User: What chemical problem does this site on the Actinomycetes anti-sigma-factor antagonist pose for an antibody?

Expert: It mixes greasy side chains, acidic groups and exposed strand backbone, so a binder must cover hydrophobic surface while giving polar atoms partners. Every structure and binding outcome here is computed, not measured.

User: Here is the target: MNSTPSPREPRPRALPDCALLTLPPEIDLGNADDLLAMVVRTLAVEAEYPQVVVLDLTATDFMDSQGVRFVSTLRTRLPATTELRLATAPHGLVARVLRLSGLRRDVPVYDDLLEAVAGRSYVVG

And the starting antibody: VH: EVQLVESGGGLVQPDGSLRLSCAVSGYSITLDWGWNWIRQTPGKGLEWVASVNSQGSTSYNPSVKGRITISRDGSKNTFYLQMNSLRAEDTAVYYCAKSTDVGRLTWFDVWGQGTLVTVSS VL: DIQLTQSPSSLSASVGDRVTITCRASKSLRVGKHQSLNWYQQKPGRAPKLLIYAADYLQSGVPSRFSGSGSGTDFTLTISSLQPEDFATYYCQQGYSTPWTFGQGTKVEIK

Backbone model:
């Protein structure tokens, strides 16, 4: 069974096709499900998914296993053409939780928000 | 792919009013970015006018404060520029633009095609 | 308000030339390890198009012949080998503080 191919391959564009979502100071059992629902609802309003979704956790001070589940579930919900990236404060609890959970194997984590948005693509002068 | 389309430009008399609209597609204006109006004249070049963020917070260039209001309607994925007490110096091409804001690092990554506002003498 | 002064105001160049445009800010645009200075290209009758953000980050889809450099108050846009489609006006813009401001532009014309 053959599916109809896309009309054309997406090409690199000058436009940043990126959604940035700022997350609350704490992510735990009390808010993780509501946060996921809000994020999914926000993204589902769009006819096209962005190429990149950046979760800004740089102001997030606490995250437990429910926060890790939120990230992993969101990654699964996003289409294969959408990359999920995380930005954390360096050396904080959230960075440690993400490292210990093994989530970094599947989701890139940055310690600088601009680097997460840019995807570490520098213009070398 | 994010697209912005301005409408509502045209000819207006001095001291008149005009409302510009910017329809956004391919991206929800309720996500964490900035939504801006920037105008251009041969004399003043490019001038940022106003912005509204995903939380509804607004900011204005002091040069237009008190006469211009930016607003948004998430249900229509559209944001607006209400211009009152128009003057000859407000004659310009008005662009809507999406900004990416990372702390004190702000750039305008997607622009509309522009709409001309002419304030007649 | 932060003033941006571009130099030169205009220039004429041939295809294949290396072109350098400068932008000077009236105060430092440094934000940590980053610089809050952006570059745009504008062709007649069209909106500006982002080329470079944060001084030296190339926007997706922009040819690699464009590059940015600089820090503090002094910034440079370089086109390493000018192409026919590069004849346009170039603007710098500071994103450090409101009101966000633009340079007066540099027109690049074909010789």
């Amino acid at each position: 069974m053959n599916s109809t191919p896309s009309p054309r391959e997406p090409r690199p564009r000058a436009l940043p096709d990126c959604a940035l979502l700022t997350l609350p100071p704490e992510i735990d059992l009390g808010n993780a499900d509501d946060l996921l629902a809000m994020v999914v609802r926000t993204l589902a309003v769009e006819a096209e998914y962005p190429q990149v979704v950046v979760l800004d956790l740089t102001a997030t001070d606490f995250m437990d296993s429910q926060g890790v589940r939120f990230v992993s579930t969101l990654r699964t919900r996003l289409p294969a053409t959408t990359e999920l990236r995380l930005a954390t404060a360096p050396h904080g609890l959230v960075a440690r939780v993400l490292r210990l959970s093994g989530l970094r194997r599947d989701v890139p984590v940055y310690d600088d928000l601009l680097e997460a948005v840019a995807g570490r693509s520098y213009v070398v002068g | 792919e994010v697209q912005l389309v301005e409408s509502g430009g045209g000819l207006v008399q001095p001291d008149g009013s005009l409302r510009l609209s910017c329809a956004v597609s391919g991206y929800s204006i309720t996500l964490d970015w900035g939504w801006n109006w920037i105008r251009q004249t041969p004399g003043k070049g490019l001038e940022w006018v106003a912005s509204v963020n995903s939380q509804g917070s607004t900011s204005y260039n002091p040069s237009v404060k008190g006469r211009i209001t930016i607003s948004r309607d998430g249900s229509k994925n559209t944001f607006y520029l209400q211009m009152n007490s128009l003057r000859a110096e407000d004659t310009a091409v008005y662009y809507c633009a999406k900004s990416t804001d990372v702390g004190r690092l702000t750039w305008f990554d997607v622009w509309g095609q522009g709409t001309l506002v002419t304030v007649s003498s | 308000d932060i003033q941006l002064t571009q130099s030169p105001s205009s220039l004429s160049a041939s295809v294949g030339d290396r072109v350098t445009i400068t932008c000077r800010a009236s105060k430092s645009l440094r934000v940590g390890k980053h610089q809050s200075l952006n570059w745009y290209q504008q062709k007649p009758g069209r909106a500006p198009k982002l080329l470079i953000y944060a001084a030296d980050y190339l926007q997706s889809g922009v040819p690699s012949r464009f590059s940015g450099s600089g820090s503090g108050t002094d910034f440079t846009l370089t086109i390493s080998s000018l192409q026919p489609e590069d004849f346009a006006t170039y603007y710098c813009q500071q994103g450090y503080s409101t009101p966000w401001t633009f340079g007066q532009g540099t027109k690049v014309e074909i010789k």

Numbering is sequential along each chain, with HC for heavy and LC for light. True or false: HC D32->F in CDR-H1 with framework swap LC Y53->V weakens binding.

Expert: False; predicted binding barely shifts. HC F32 trades hydrogen bonds to target L20 and T22 for packing against A19, L20, L21 and T42. LC V53 leaves target L114 and A118 for L15 as the antibody repositions. Gains may offset losses, and the starting design remains the baseline.

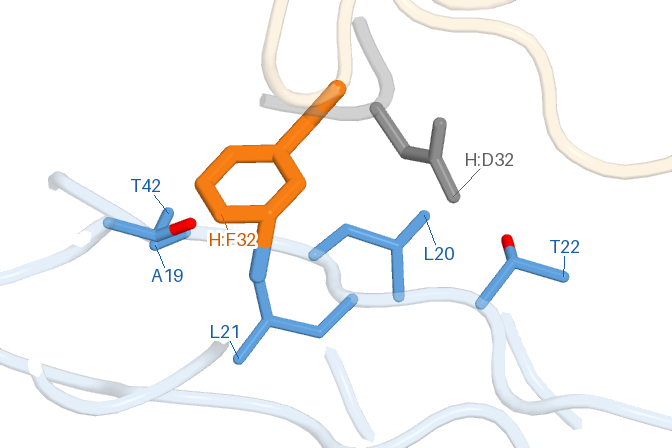
HC D32->F near target L20, T22 and T42, with the old side chain gray, the new one orange and target residues blue. Here and below, any dashes link polar atoms that lie close in one sampled model; the text counts only contacts that most of the models share.

User: Which way do HC L31->M, D32->W and W33->M, all in CDR-H1, move affinity?

Expert: Neither way; it is likely unchanged, so the baseline stays. HC M31 keeps target T42 and exchanges L21 for A19. HC W32 replaces hydrogen bonds with packing along target L20 to T22, while HC M33 loses C18 and A19, keeping L20. The loop seems to accept several hydrophobic arrangements.

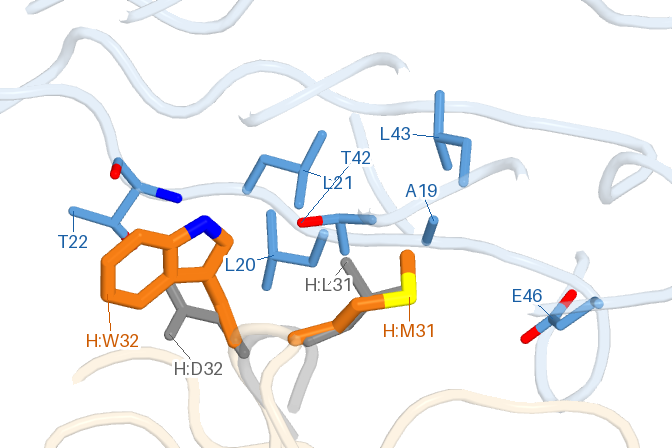
HC L31->M and D32->W beside target A19, L20, T22 and T42.

User: Are HC D101->N and G103->K, in CDR-H3, an improvement?

Expert: Yes, a predicted improvement, and both enter the baseline. HC 101 only grazes target L20 either way, but lysine gives HC 103, previously without a steady contact, a hydrogen bond to target T58. Both swaps make the loop more positive, which plausibly suits this acidic surface, though their contributions cannot be separated.

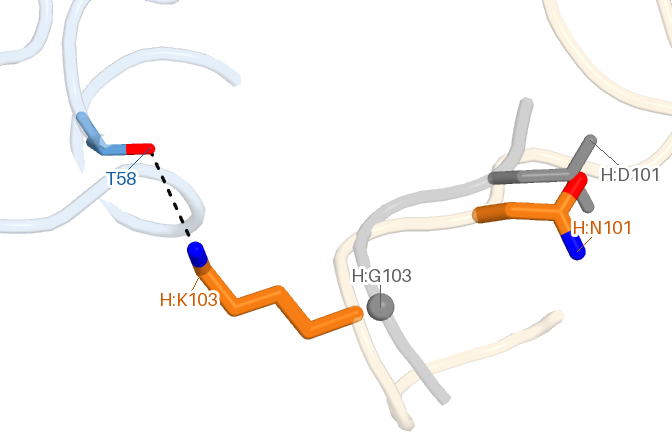
HC G103->K and D101->N with target T58.

User: Rank HC L105->F in CDR-H3 plus LC Y57->S in CDR-L2 against the baseline.

Expert: The baseline is predicted to bind far more strongly. HC L105 rests on target L114, while LC Y57 covers L114, E115, A118 and R120 and hydrogen-bonds to E115. The variant has no reliable modelled placement. Serine probably cannot replace that broad ring, but phenylalanine may also crowd the helix.

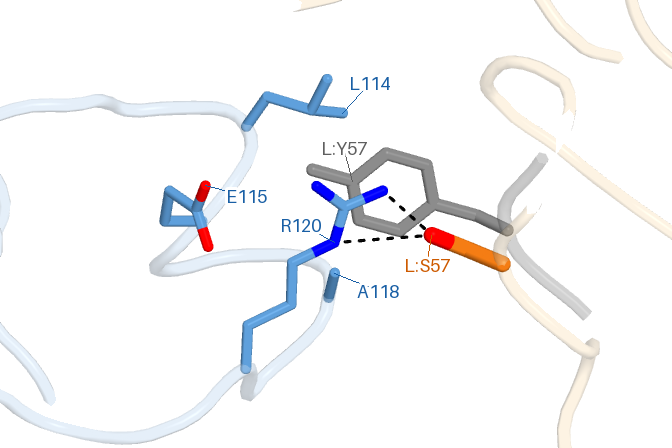
LC Y57->S with target L114, E115, A118 and R120.

User: Do HC L31->V and LC Y53->K disrupt association?

Expert: Yes, predicted association weakens. HC L31 lies against target L21 and T42, whereas the shorter valine hardly reaches T42. LC K53 gives up tyrosine's packing on target L114 and A118, merely brushing the latter. Both losses of hydrophobic cover could matter.

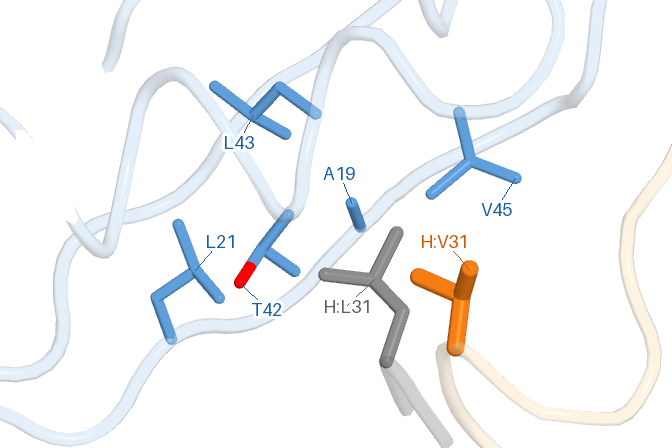
HC L31->V near target L21 and T42.

User: True or false: HC L31->A and N101->S, with LC K33->H in CDR-L1, weaken binding.

Expert: True, binding is predicted to weaken. HC A31 loses target L21 and scarcely meets T42, HC 101 still just grazes L20, and LC H33 loses lysine's contact with D112. Together with the valine step, this suggests HC 31 needs reach, though neither step isolates it.

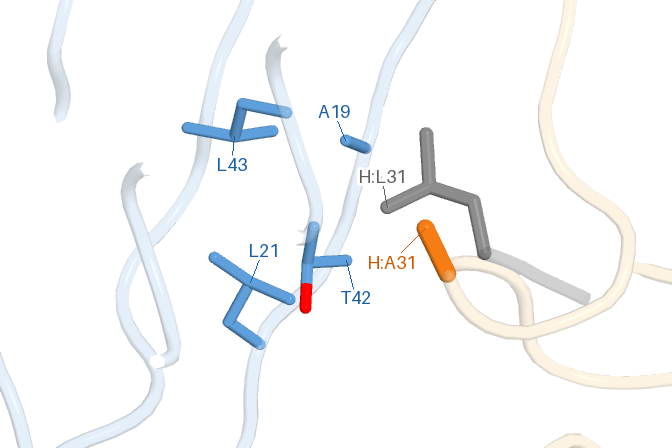
HC L31->A near target L21 and T42.

User: Predict the direction for HC G26->Y, just before Y27, together with HC L31->F and V102->I.

Expert: Neither direction; expected affinity holds, and the baseline stays. Glycine barely meets target E46, whereas HC Y26 packs against and hydrogen-bonds to R11. HC F31 covers target A19, T42 and L43, and I102 in CDR-H3 adds V117 to L113 and L114. The contacts do not explain why this extra coverage brings no gain.

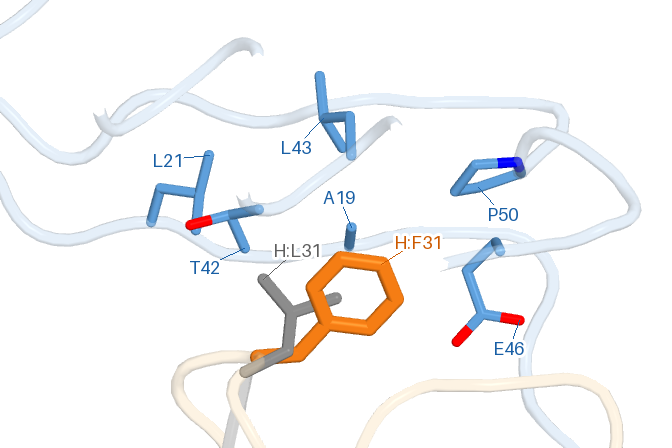
HC L31->F beside target A19, T42 and L43.

User: Does HC W33->N with LC K33->N improve binding?

Expert: No, it is predicted to be neither better nor worse, so neither swap is kept. HC 33 loses its packing along target C18 to L20 and its hydrogen bond to C18's backbone, and LC 33 loses D112. New contacts may compensate: HC V2 meets target D17, HC W107 meets V117, and LC A54 meets L114.

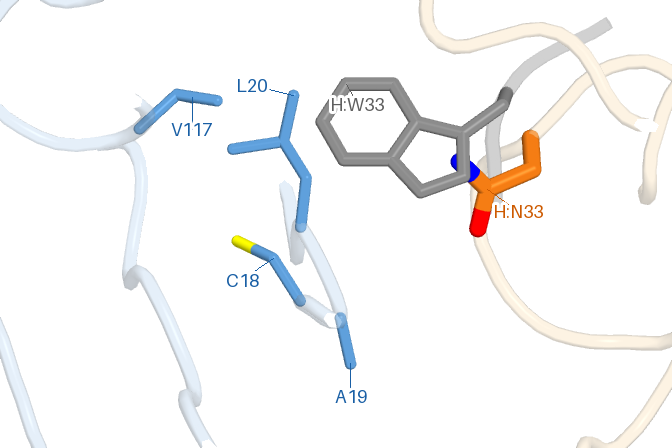
HC W33->N beside target C18, A19 and L20.

User: Which binds more strongly, the baseline or a variant with HC D32->N, HC N53->D in CDR-H2 and LC W100->Y in CDR-L3?

Expert: The variant appears stronger in the predictions and becomes the baseline. HC D32 by now only skims target L20, while asparagine packs against A19 and L20 and hydrogen-bonds to L20's backbone. A neutral amide can both donate and accept hydrogen bonds, which may suit this strand. The other positions make no steady target contact before or after, but could help indirectly.

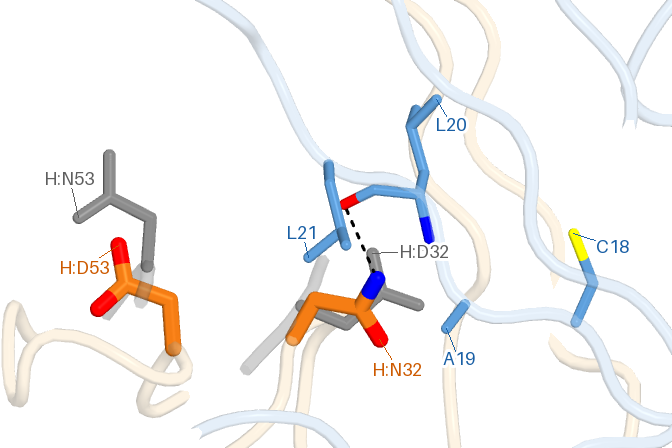
HC D32->N and N53->D, with target A19 and L20.

User: Do HC S57->G in CDR-H2 and HC T100->I in CDR-H3 disrupt association?

Expert: No, they are predicted to promote it, and both carry forward. Neither new residue steadily touches the target, and threonine's faint contact with target V117 disappears. Elsewhere, HC S28 gains packing on target E46 and HC K103 on L113, while HC V102 loses L114. The loops may settle differently, but direct contacts give no explanation.

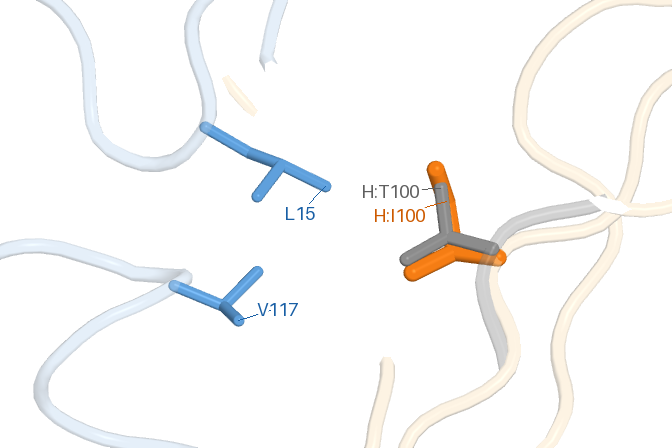
HC T100->I with target L15 and V117.

User: True or false: HC S28->Y and N32->K in CDR-H1, plus LC K33->N, weaken binding.

Expert: True, predicted binding is far weaker. HC Y28 adds target V45 to E46, but HC K32 loses A19 and the L20 backbone bond. LC N33 forfeits what is now a salt bridge to target D112. The antibody shifts, pairing HC K98 with target D17 but also bringing HC D109 near that like charge. LC K33->N was tolerated earlier, so its cost, if any, probably depends on context.

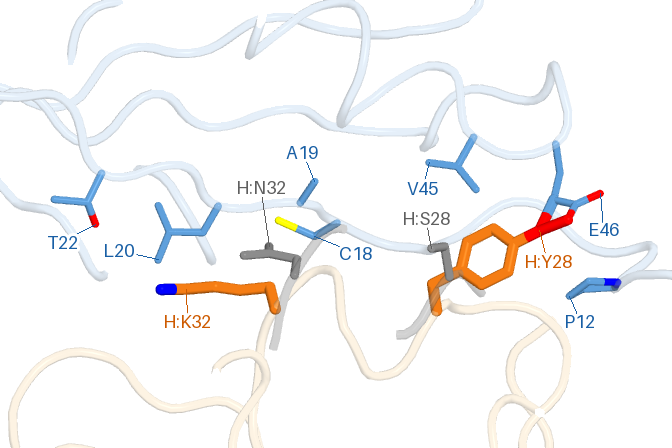
HC S28->Y and N32->K near target A19, L20, V45 and E46.

User: Where does affinity go with HC V102->D, LC K33->V and, in CDR-L2, LC D56->H?

Expert: Downward; it likely drops steeply, and no dependable complex emerges. In the baseline, HC V102 nestles against target L113 and V117, LC K33 pairs with D112, and LC D56 brushes R120. Putting a carboxylate against hydrophobic side chains while removing a salt bridge is a plausible cause.

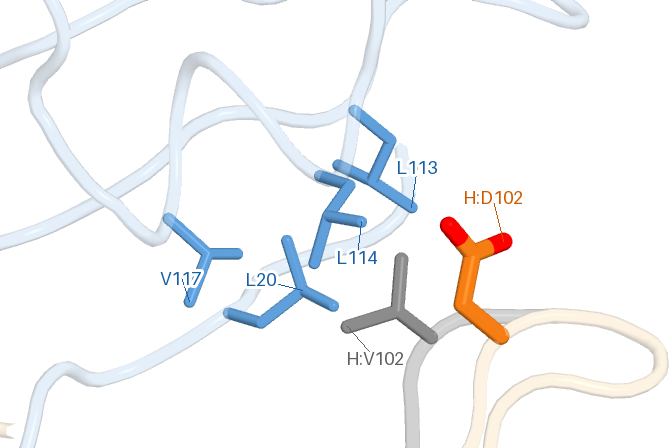
HC V102->D with target L113, L114 and V117.

User: Is HC Y27->I with L31->F, both in CDR-H1, an improvement?

Expert: No, a large predicted regression. HC Y27 packs against target D17 and C18 and hydrogen-bonds to C18's backbone, whereas isoleucine reaches only P16. HC F31 keeps target A19, T42 and L43 and adds L21, but HC S28, V102 and K103 lose packing. Phenylalanine was tolerated before, so losing tyrosine is the likelier cause.

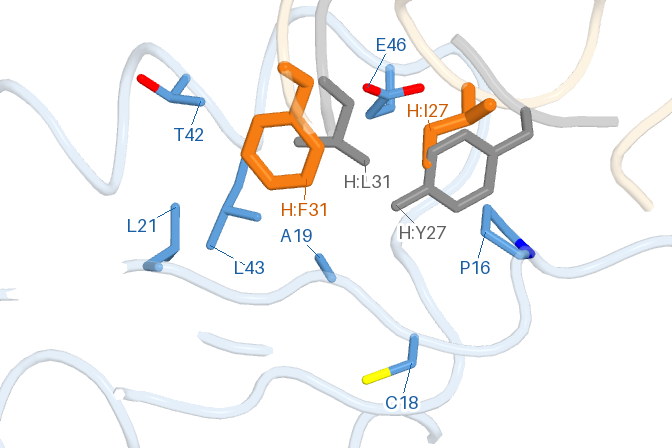
HC L31->F and Y27->I near target P16, C18, A19 and T42.

User: Rank HC S28->F, L31->H and L105->Y against the baseline.

Expert: The baseline is predicted to be much stronger. HC F28 loses target E46, only skimming V45 and E48, and the more polar HC H31 leaves A19, T42 and L43 for P50. HC Y105 retains target L114. As the antibody moves, HC Y27 loses packing on target C18 and LC Y57 on E115, suggesting a poorer overall fit.

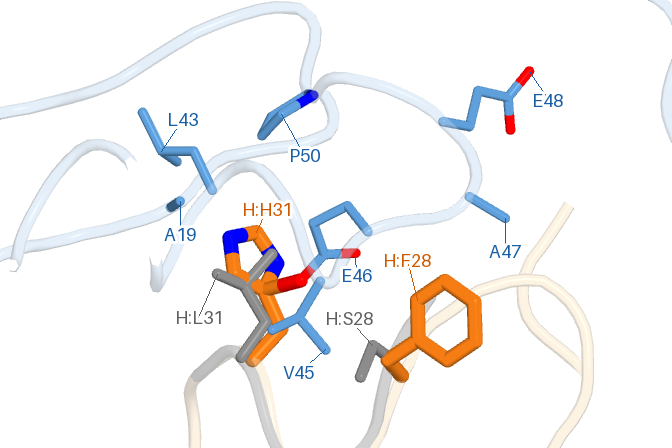
HC L31->H and S28->F near target L43, V45, E46 and P50.

User: Do HC W33->Y and K103->S disrupt association?

Expert: Yes, severely, by prediction. HC Y33 keeps the bond to target C18's backbone but loses tryptophan's packing. HC S103 loses lysine's packing on target L113 and its current salt bridge to D56. The binder shifts, and HC Y27 loses target D17 and C18, although HC V102 regains L114. Earlier replacements of HC W33 were tolerated, which points toward the lysine without proving it.

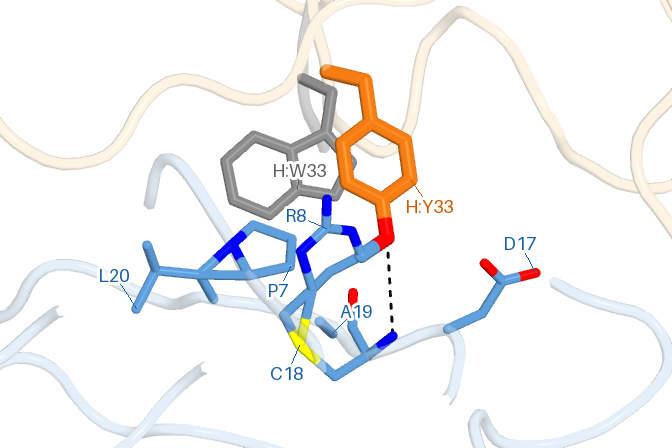
HC W33->Y beside target C18, A19 and L20.

User: Which design comes out best overall?

Expert: The one with HC D32->N, N53->D, S57->G, T100->I, D101->N and G103->K, plus LC W100->Y. Its interface is confidently modelled, and it is predicted to bind far better than the start.

Its sequence is: VH: EVQLVESGGGLVQPDGSLRLSCAVSGYSITLNWGWNWIRQTPGKGLEWVASVDSQGGTSYNPSVKGRITISRDGSKNTFYLQMNSLRAEDTAVYYCAKSINVKRLTWFDVWGQGTLVTVSS VL: DIQLTQSPSSLSASVGDRVTITCRASKSLRVGKHQSLNWYQQKPGRAPKLLIYAADYLQSGVPSRFSGSGSGTDFTLTISSLQPEDFATYYCQQGYSTPYTFGQGTKVEIK

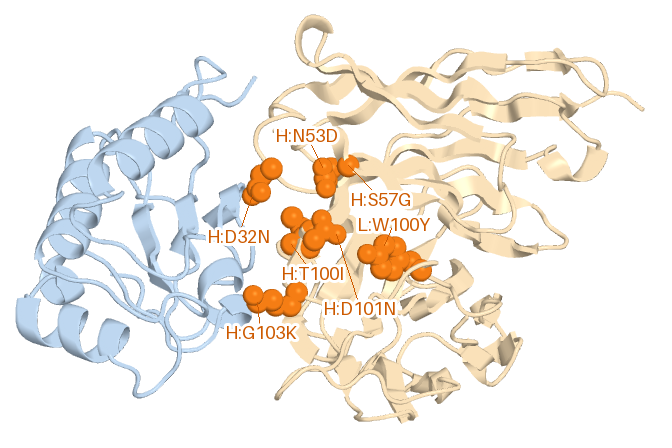
The final complex, with the target pale blue, the binder pale orange and side chains that differ from the start as orange spheres.

User: What does this target want from a binder?

Expert: Along target D17 to L20, the predictions favor side chains that both pack and hydrogen-bond to backbone: HC Y27, N32 and the more replaceable W33. Against target A19, T42 and L43, they favor a hydrophobic HC 31 with leucine's reach.

On the helix spanning target L113 to A118, they favor hydrophobic HC V102, L105 and W107, with LC Y57 also bonding to E115. Beside the acids, they favor lysines: HC K103 for target D56, and LC K33, accompanied by LC H34, for target D112.

They disfavor combinations with short or polar residues at HC 31, aromatics at HC 28 or 105, an acid at HC 102, or loss of HC Y27, HC K103 or LC Y57. Because swaps always come in groups, each preference remains an inference.